# Reading side-chain swaps in a nanobody against a DnaA N-terminal domain

The target is a DnaA N-terminal domain-containing protein from Actinomycetota.

Target sequence: MELQEIRNRWNEVLDAVLEVDRVSWLSFFDARLAEFDGTVLTLDFSDARKLSSSHEFSQVRINQHQILTQAIYKVFNIEVRIAEQ

Starting nanobody, numbered sequentially rather than by an antibody scheme: QVQLQESGGGLVQAGGSLRLSCAASGNIFGFDRVGWYRQAPGKEREFVAGIQTGTSLYADSVKGRFTISRDNAKNTVYLQMNSLKPEDTAVYYCAAYDNDSPRTYWGQGTQVTVSS

Modelled complex:
């Protein structure tokens, strides 16, 4: 599966996130899909968040990633991990 | 190719209303998502409202006071802002997102100032 295939149906993934948690949907609203190596899907927020910031692993963010990976599984039947850059 | 231009900002007293417009040179309906963001001096840019096909969502701080809408005939997205408060003072930006492209399109921003 290639990155462009994920991009083509990304709105279905976001819809599946919305069905579970509106806060998680909002947290990924401005994500761009930067890379996919077959296992790790890398999200980019730099355009919407121009300031340099450290990506801290809060429990809330970990839970949001789990919601997102479950939504990706629902749409594509693949298991991925989420990275942010 | 696509350019976004915000308008409708200005000075208004607390409790007043403003309607912001985000006009596109291309087809704004062709984007997957359109959102409004704001940035006050010394603060990070924050999400205000967004619209994806059939669904609009709002930041908690504006829910019930602001409404995002779309007019396809005019190729424009609006932000109706009611019951304005001094803490709504910021530069407001619209952004358009296309899943098929790695780029986000931003407007230049419009200033909203709410006086008490």
């Amino acid at each position: 599966m290639e990155l462009q295939e994920i991009r083509n149906r990304w709105n279905e993934v976001l819809d599946a996130v919305l069905e579970v948690d509106r806060v998680s949907w909002l947290s990924f609203f401005d994500a761009r899909l930067a890379e996919f190596d077959g296992t790790v899907l890398t999200l980019d927020f730099s355009d919407a968040r121009k300031l340099s910031s450290s990506h801290e692993f809060s429990q809330v963010r970990i839970n949001q990633h789990q919601i997102l990976t479950q939504a990706i599984y629902k749409v594509f039947n693949i298991e991925v991990r989420i990275a942010e850059q | 190719q696509v350019q976004l231009q915000e308008s409708g900002g200005g000075l208004v007293q607390a409790g007043g209303s403003l309607r912001l417009s985000c006009a596109a040179s291309g087809n704004i309906f062709g984007f997957d998502r359109v959102g409004w963001y704001r940035q006050a001096p010394g603060k990070e840019r924050e999400f205000v409202a967004g619209i994806q096909t059939g669904t609009s969502l709002y930041a908690d701080s504006v829910k019930g006071r602001f409404t995002i809408s779309r007019d396809n005939a005019k190729n424009t997205v609006y932000l109706q802002m009611n019951s304005l408060k001094p803490e709504d003072t910021a530069v407001y930006y619209c952004a358009a997102y296309d899943n098929d492209s790695p780029r986000t399109y931003w407007g230049q921003g419009t200033q909203v100032t709410v006086s008490s």

All structures and binding outcomes here come from computational prediction, not from measurement.

## Design 1

What happens when the nanobody takes Gln52Tyr in CDR2 with Asn99Asp and Thr104Arg in CDR3?

The trio is predicted to diminish binding, so the starting design stays. Originally, Gln52 hydrogen-bonds to the target's Asp15 and rests on Trp25, Asn99 contacts target Trp10 and Asn11, and Thr104 leans on target Asp47. The variant has no reliable placement, leaving the responsible swap unknown.

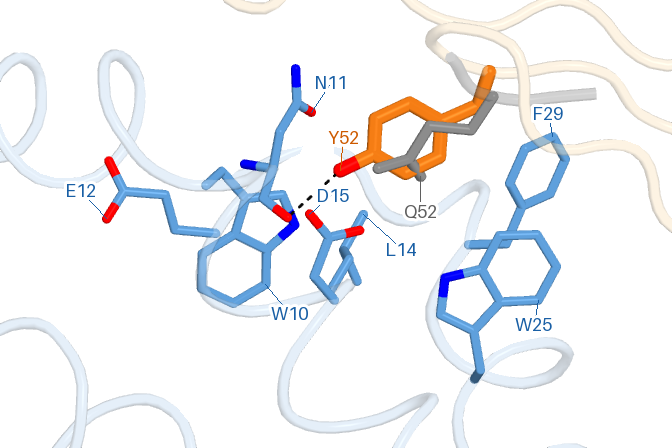
Gln52Tyr near target Asn11, Asp15 and Trp25, with the old side chain gray, the new one orange and target residues blue. In every panel, a dashed line is a polar contact in that particular model; the text goes by what most predictions agree on, which may be fewer bonds.

## Design 2

How does Pro102Gly in CDR3 fare on its own?

Predicted binding is about unchanged, and the swap is dropped. Proline's backbone hydrogen-bonds to the target's Arg32, whereas glycine only grazes Arg32 and Arg7. Neither that bond nor proline's rigid ring seems essential.

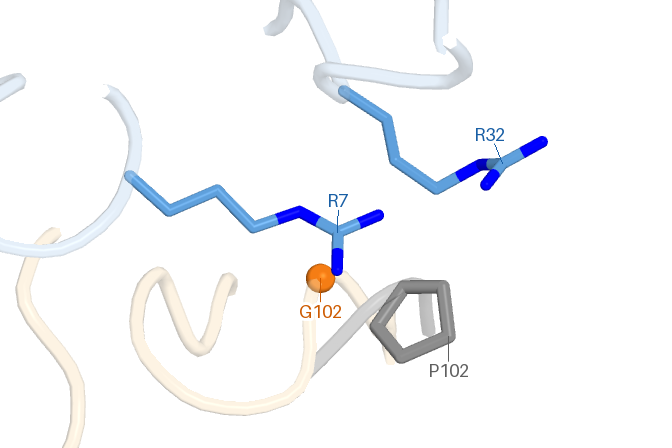
Pro102Gly beside target Arg7 and Arg32.

## Design 3

What comes of Leu57Gln in CDR2 with Tyr97Leu and Pro102Asp in CDR3?

This set is predicted to boost binding and becomes the best design so far. Asp102 keeps the backbone bond and forms salt bridges with target Arg7 and Arg32. Gln57 still lies against target Arg22 and Trp25, trades Leu26 for Leu18, and hydrogen-bonds to Arg22. Leu97 gives up tyrosine's contact with target Phe29, while framework Tyr37 gains a hydrogen bond to target Asp30. Polar partners for the arginines plausibly help, though no swap is isolated.

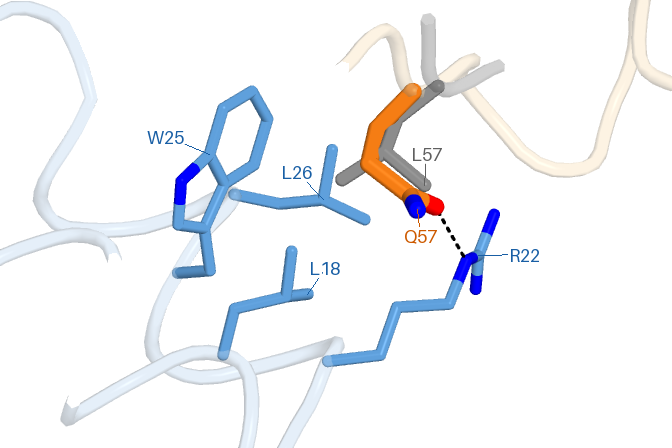
Leu57Gln among target Leu18, Arg22, Trp25 and Leu26.

## Design 4

What is the effect of Gly30Asp in CDR1, Gln52Gly in CDR2 and Thr104Arg in CDR3?

A boost in binding is predicted, and all three carry forward. Where threonine only rests on the target's Asp47, Arg104 adds a salt bridge to it and a hydrogen bond to the backbone of target Asp30. Gly52 surrenders glutamine's contacts, including hydrogen bonds to target Asn11 and Asp15. The nanobody's position 30 makes no lasting contact either way. The charge pairing is an appealing explanation, but the credit belongs to the set.

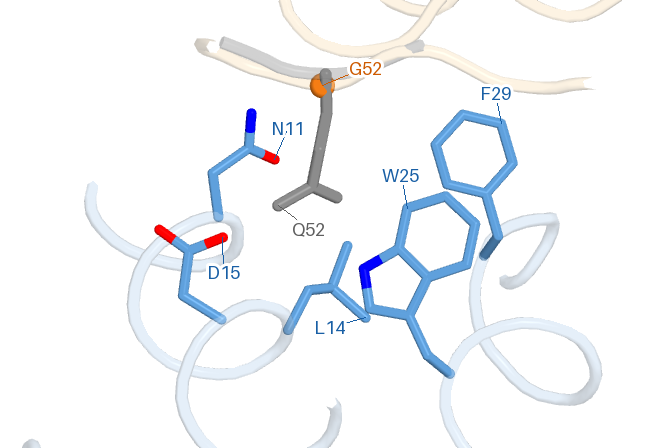
Gln52Gly facing target Asn11, Leu14, Asp15, Trp25 and Phe29.

## Design 5

Where do Thr53Asn, Gln57Met and Tyr58Asp, all in CDR2, lead?

They are predicted to diminish binding and are set aside. Asn53 touches the target's Asn11 without threonine's hydrogen bond. Met57 shifts from target Leu18 to Leu26 and loses the hydrogen bond to Arg22. Asp58 retains tyrosine's backbone bond to Arg22 but gains no salt bridge. The lost polar contacts may account for the decline.

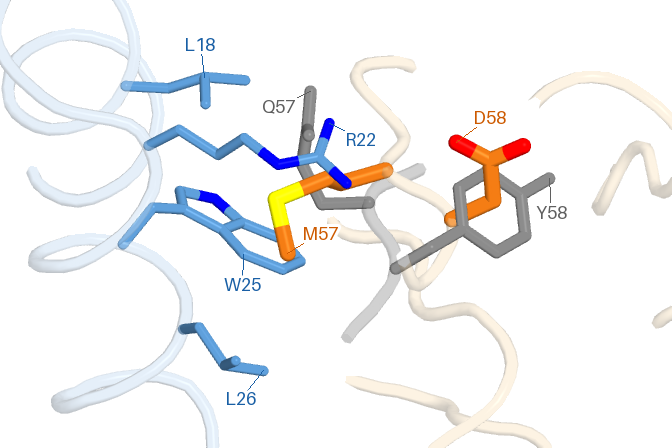
Gln57Met and Tyr58Asp near target Leu18, Arg22, Trp25 and Leu26.

## Design 6

How does the nanobody respond to Arg33Trp in CDR1, Gly50His in CDR2 and Arg104Leu in CDR3?

Predicted binding falls sharply, and none is kept. No trustworthy complex emerges. In the best design so far, Arg33 lies against target Leu14 and Phe29 and hydrogen-bonds to the backbone of Phe29 and Ala31. Tryptophan is unlikely to reproduce that, leucine cannot pair with target Asp47, and histidine adds bulk where Gly50 skims target Trp25 and Phe29. Any of these could matter.

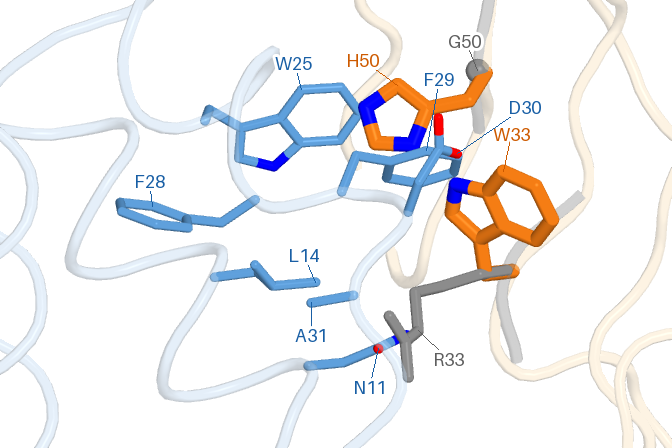
Arg33Trp and Gly50His, laid onto the earlier design's pose, near target Leu14, Trp25 and Phe29.

## Design 7

What about Arg33Asn in CDR1 with Gln57Lys and Tyr58Ile in CDR2?

The combination is predicted to diminish binding greatly and is discarded. With no dependable pose, explanations are guesses. Asparagine may be too short to reach the target backbone as Arg33 does. Lysine puts a positive charge where Gln57 hydrogen-bonds to target Arg22, which Tyr58 also holds through its backbone.

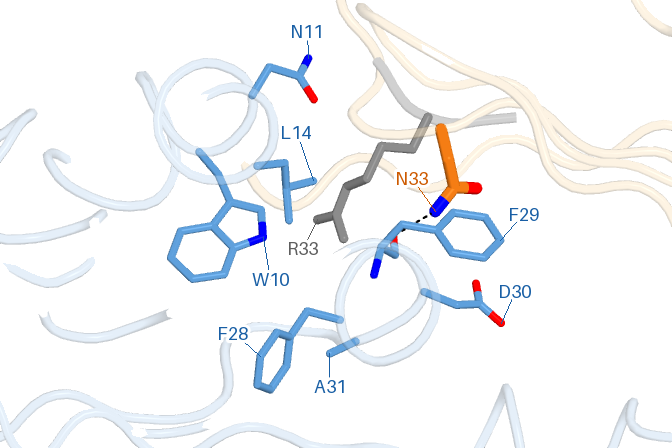
Arg33Asn near target Leu14, Phe29 and Ala31.

## Design 8

What follows from Gly52Pro in CDR2 with Asn99Tyr and Arg104Ile in CDR3?

A steep loss of binding is predicted, so the best design so far stands. The variant finds no convincing position on the target. The swaps remove Asn99, which hydrogen-bonds to target Asn11, and Arg104, which pairs with target Asp47, while proline restricts a previously flexible backbone. Their effects cannot be separated.

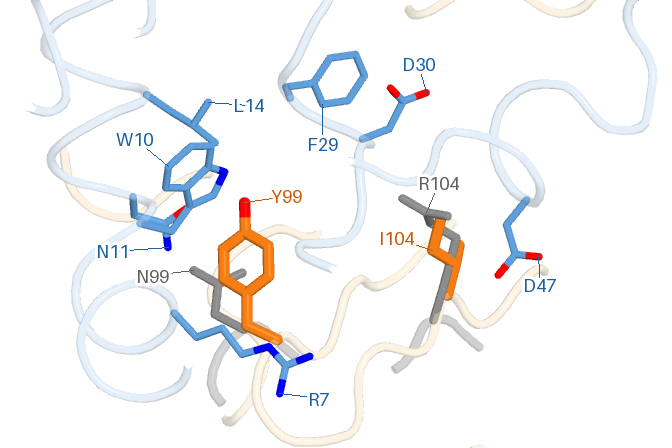
Asn99Tyr and Arg104Ile near target Asn11, Asp30 and Asp47.

## Design 9

What does Gly50Arg in CDR2 do alone?

It is predicted to diminish binding severely and is not kept. Glycine hardly meets the target's Trp25 and Phe29, while arginine presses on Phe29 and forms a salt bridge with Asp30. However, the nanobody shifts, and its Tyr37 loses hold of target Asp30 while its Asp32 loses a backbone bond to target Asn11. There appears to be too little room here, consistent with Design 6. A new salt bridge can cost more than it brings.

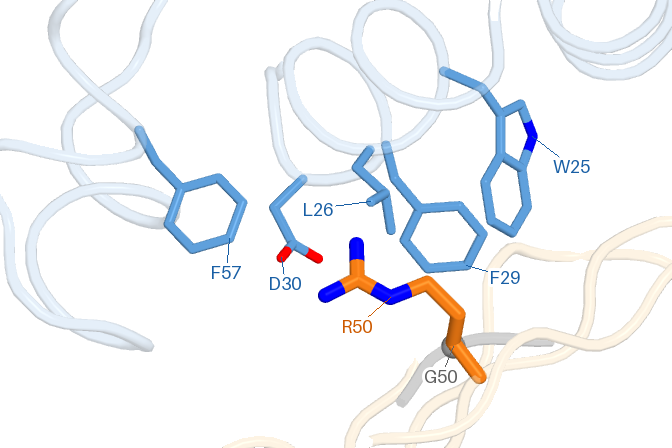
Gly50Arg beside target Trp25, Phe29 and Asp30.

## Design 10

How do Asp32Thr in CDR1, Ile51Phe in CDR2 and Asp100Leu in CDR3 compare?

Binding is predicted to stay about level, and the swaps are left behind. Thr32 and Leu100 preserve backbone bonds to target Asn11 and Gln4, respectively, and position 51 still only brushes target Phe29. Leu100 adds packing against target Arg7 and Asn8, but the nanobody's Thr53 loses its bond to Asn11. Gains and losses may cancel.

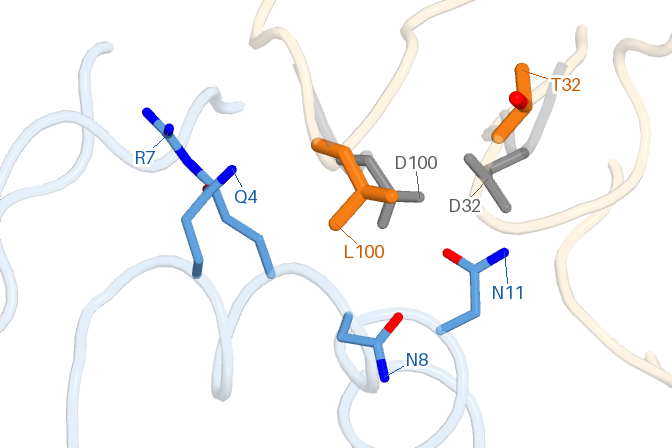
Asp100Leu and Asp32Thr along target Gln4, Arg7, Asn8 and Asn11.

## Design 11

What results from Gly35Met in CDR1, Gly50Met in CDR2 and Arg104Lys in CDR3?

Predicted binding drops a long way, and the set is rejected. No credible pose is found. Both glycines sit by the target's Phe29, so methionines may crowd it, echoing Design 9. Lysine preserves the charge that Arg104 offers target Asp47, and its own effect is unknown.

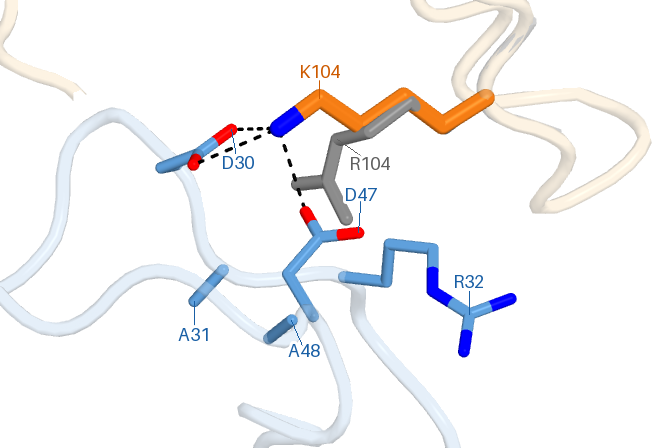
Arg104Lys near target Asp30 and Asp47.

## Design 12

What happens with Asp32Asn in CDR1, Thr55Ile in CDR2 and Asp102Tyr in CDR3?

Together they are predicted to diminish binding markedly, and none carries forward. Tyr102 lies along target Arg32, Leu33 and Ala34 and hydrogen-bonds to Asp44, but forfeits the salt bridges to Arg7 and Arg32. Asn32 loses the backbone bond to target Asn11. Ile55 keeps touching target Leu18 and also meets Asp15. The added packing apparently cannot replace the lost polar contacts.

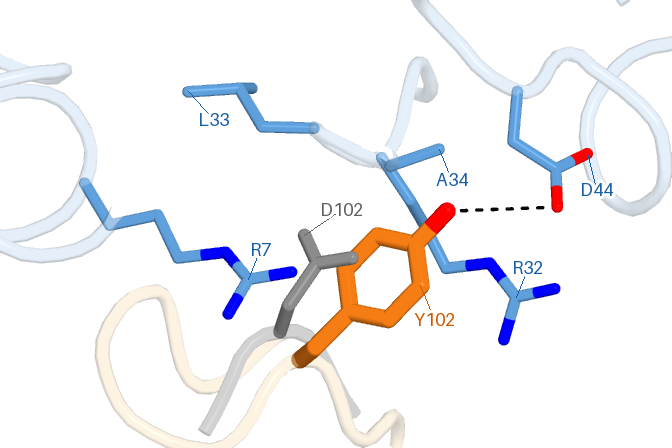
Asp102Tyr among target Arg7, Arg32, Leu33, Ala34 and Asp44.

## Design 13

How does Asp100Ser in CDR3 perform by itself?

The swap is predicted to boost binding, making this the best design so far. Both residues hydrogen-bond to the target's Gln4 through their backbone, so the contacts do not explain the gain. An acid is evidently unnecessary here, as Design 10 also suggests.

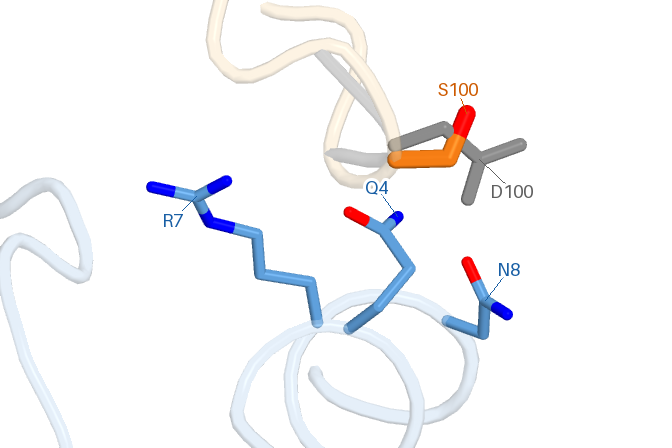
Asp100Ser near target Gln4, Arg7 and Asn8.

## Design 14

What is the outcome of Gly52Tyr in CDR2?

Binding is predicted to diminish, so glycine stays. Glycine scarcely reaches the target, whereas tyrosine nestles against Asn11, Leu14, Asp15, Trp25 and Phe29, hydrogen-bonding to Asp15 and Trp25. Yet the nanobody's framework residues Tyr37, Glu44 and Arg45 lose packing against target Leu51 and Ser52. Filling this space may unseat another part of the interface.

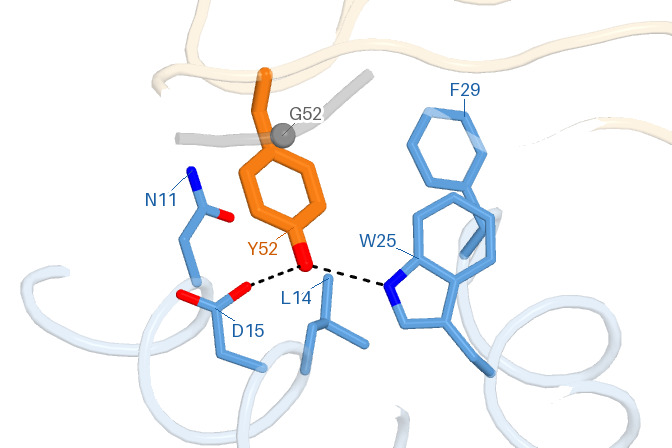
Gly52Tyr among target Asn11, Leu14, Asp15, Trp25 and Phe29.

## Design 15

What does Asn99Asp in CDR3 do without other swaps?

A large loss of binding is predicted, and asparagine is retained. Asn99 hydrogen-bonds to the target's Asn11, while aspartate merely rests on Trp10. The nanobody's Thr53 also lets go of Asn11, and its framework loses contact with target Ser52. Aspartate has a similar shape but is charged and lacks the amide's hydrogen-bond donor, which may be what this site needs. The swap could also contribute to the result of Design 1.

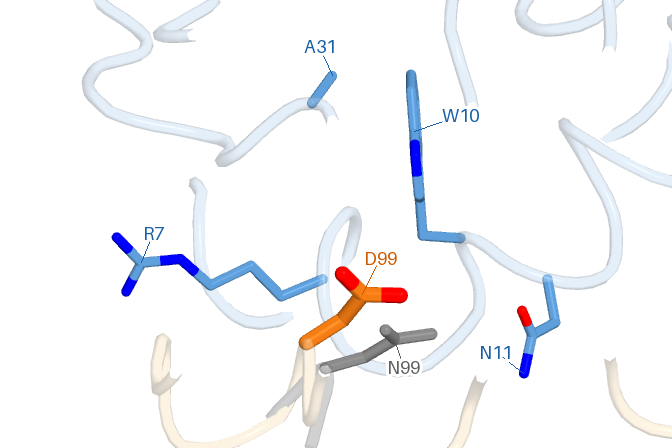
Asn99Asp beside target Trp10 and Asn11.

## Design 16

How does Asp32Asn in CDR1 fare alone?

It is predicted to diminish binding and is not adopted. The backbone bond to target Asn11 survives, but the nanobody's Asp102 loses its salt bridge to target Arg32. The effect seems indirect. Charge alone is an uncertain explanation, since neutral threonine is tolerated among the swaps of Design 10.

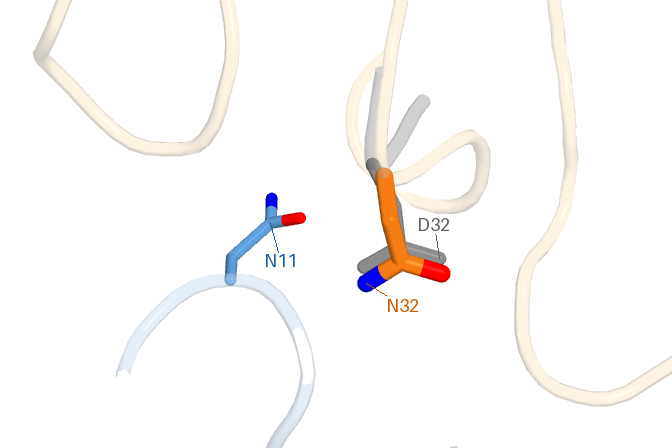
Asp32Asn beside target Asn11.

## The best design overall

Design 13 comes out on top, with a confidently modelled interface and far stronger predicted binding than the start. It carries Gly30Asp, Gln52Gly, Leu57Gln, Tyr97Leu, Asp100Ser, Pro102Asp and Thr104Arg.

Final sequence: QVQLQESGGGLVQAGGSLRLSCAASGNIFDFDRVGWYRQAPGKEREFVAGIGTGTSQYADSVKGRFTISRDNAKNTVYLQMNSLKPEDTAVYYCAALDNSSDRRYWGQGTQVTVSS

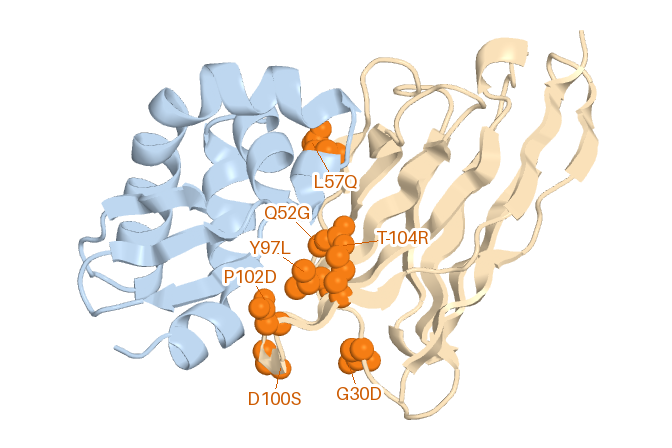
The final complex, with the target pale blue, the nanobody pale orange and side chains that differ from the start as orange spheres.

## What this target wants from a binder

The predictions favor matched charges: nanobody Asp102 against target Arg7 and Arg32, and nanobody Arg104 against target Asp30 and Asp47. Both arrive alongside other swaps, so their individual worth is inferred. Target Arg22 is met by the nanobody's Gln57, Tyr58 backbone and Asp60.

Around target Asn11, they favor Asn99, Thr53 and Asp32, with a small, neutral serine at position 100 by target Gln4. Near target Phe29, they favor the long, hydrogen-bonding Arg33 and glycines at 50 and 52, and perhaps at 35. The framework contributes too, with Phe47 on target Leu26 and Phe29, and Tyr37, Glu44 and Arg45 reaching target Asp30, Leu51 and Ser52.

The predictions argue against bulk at nanobody positions 50 and 52, aspartate at 99 and asparagine at 32. They also caution against judging a swap by its new contacts without checking what the rest of the interface loses.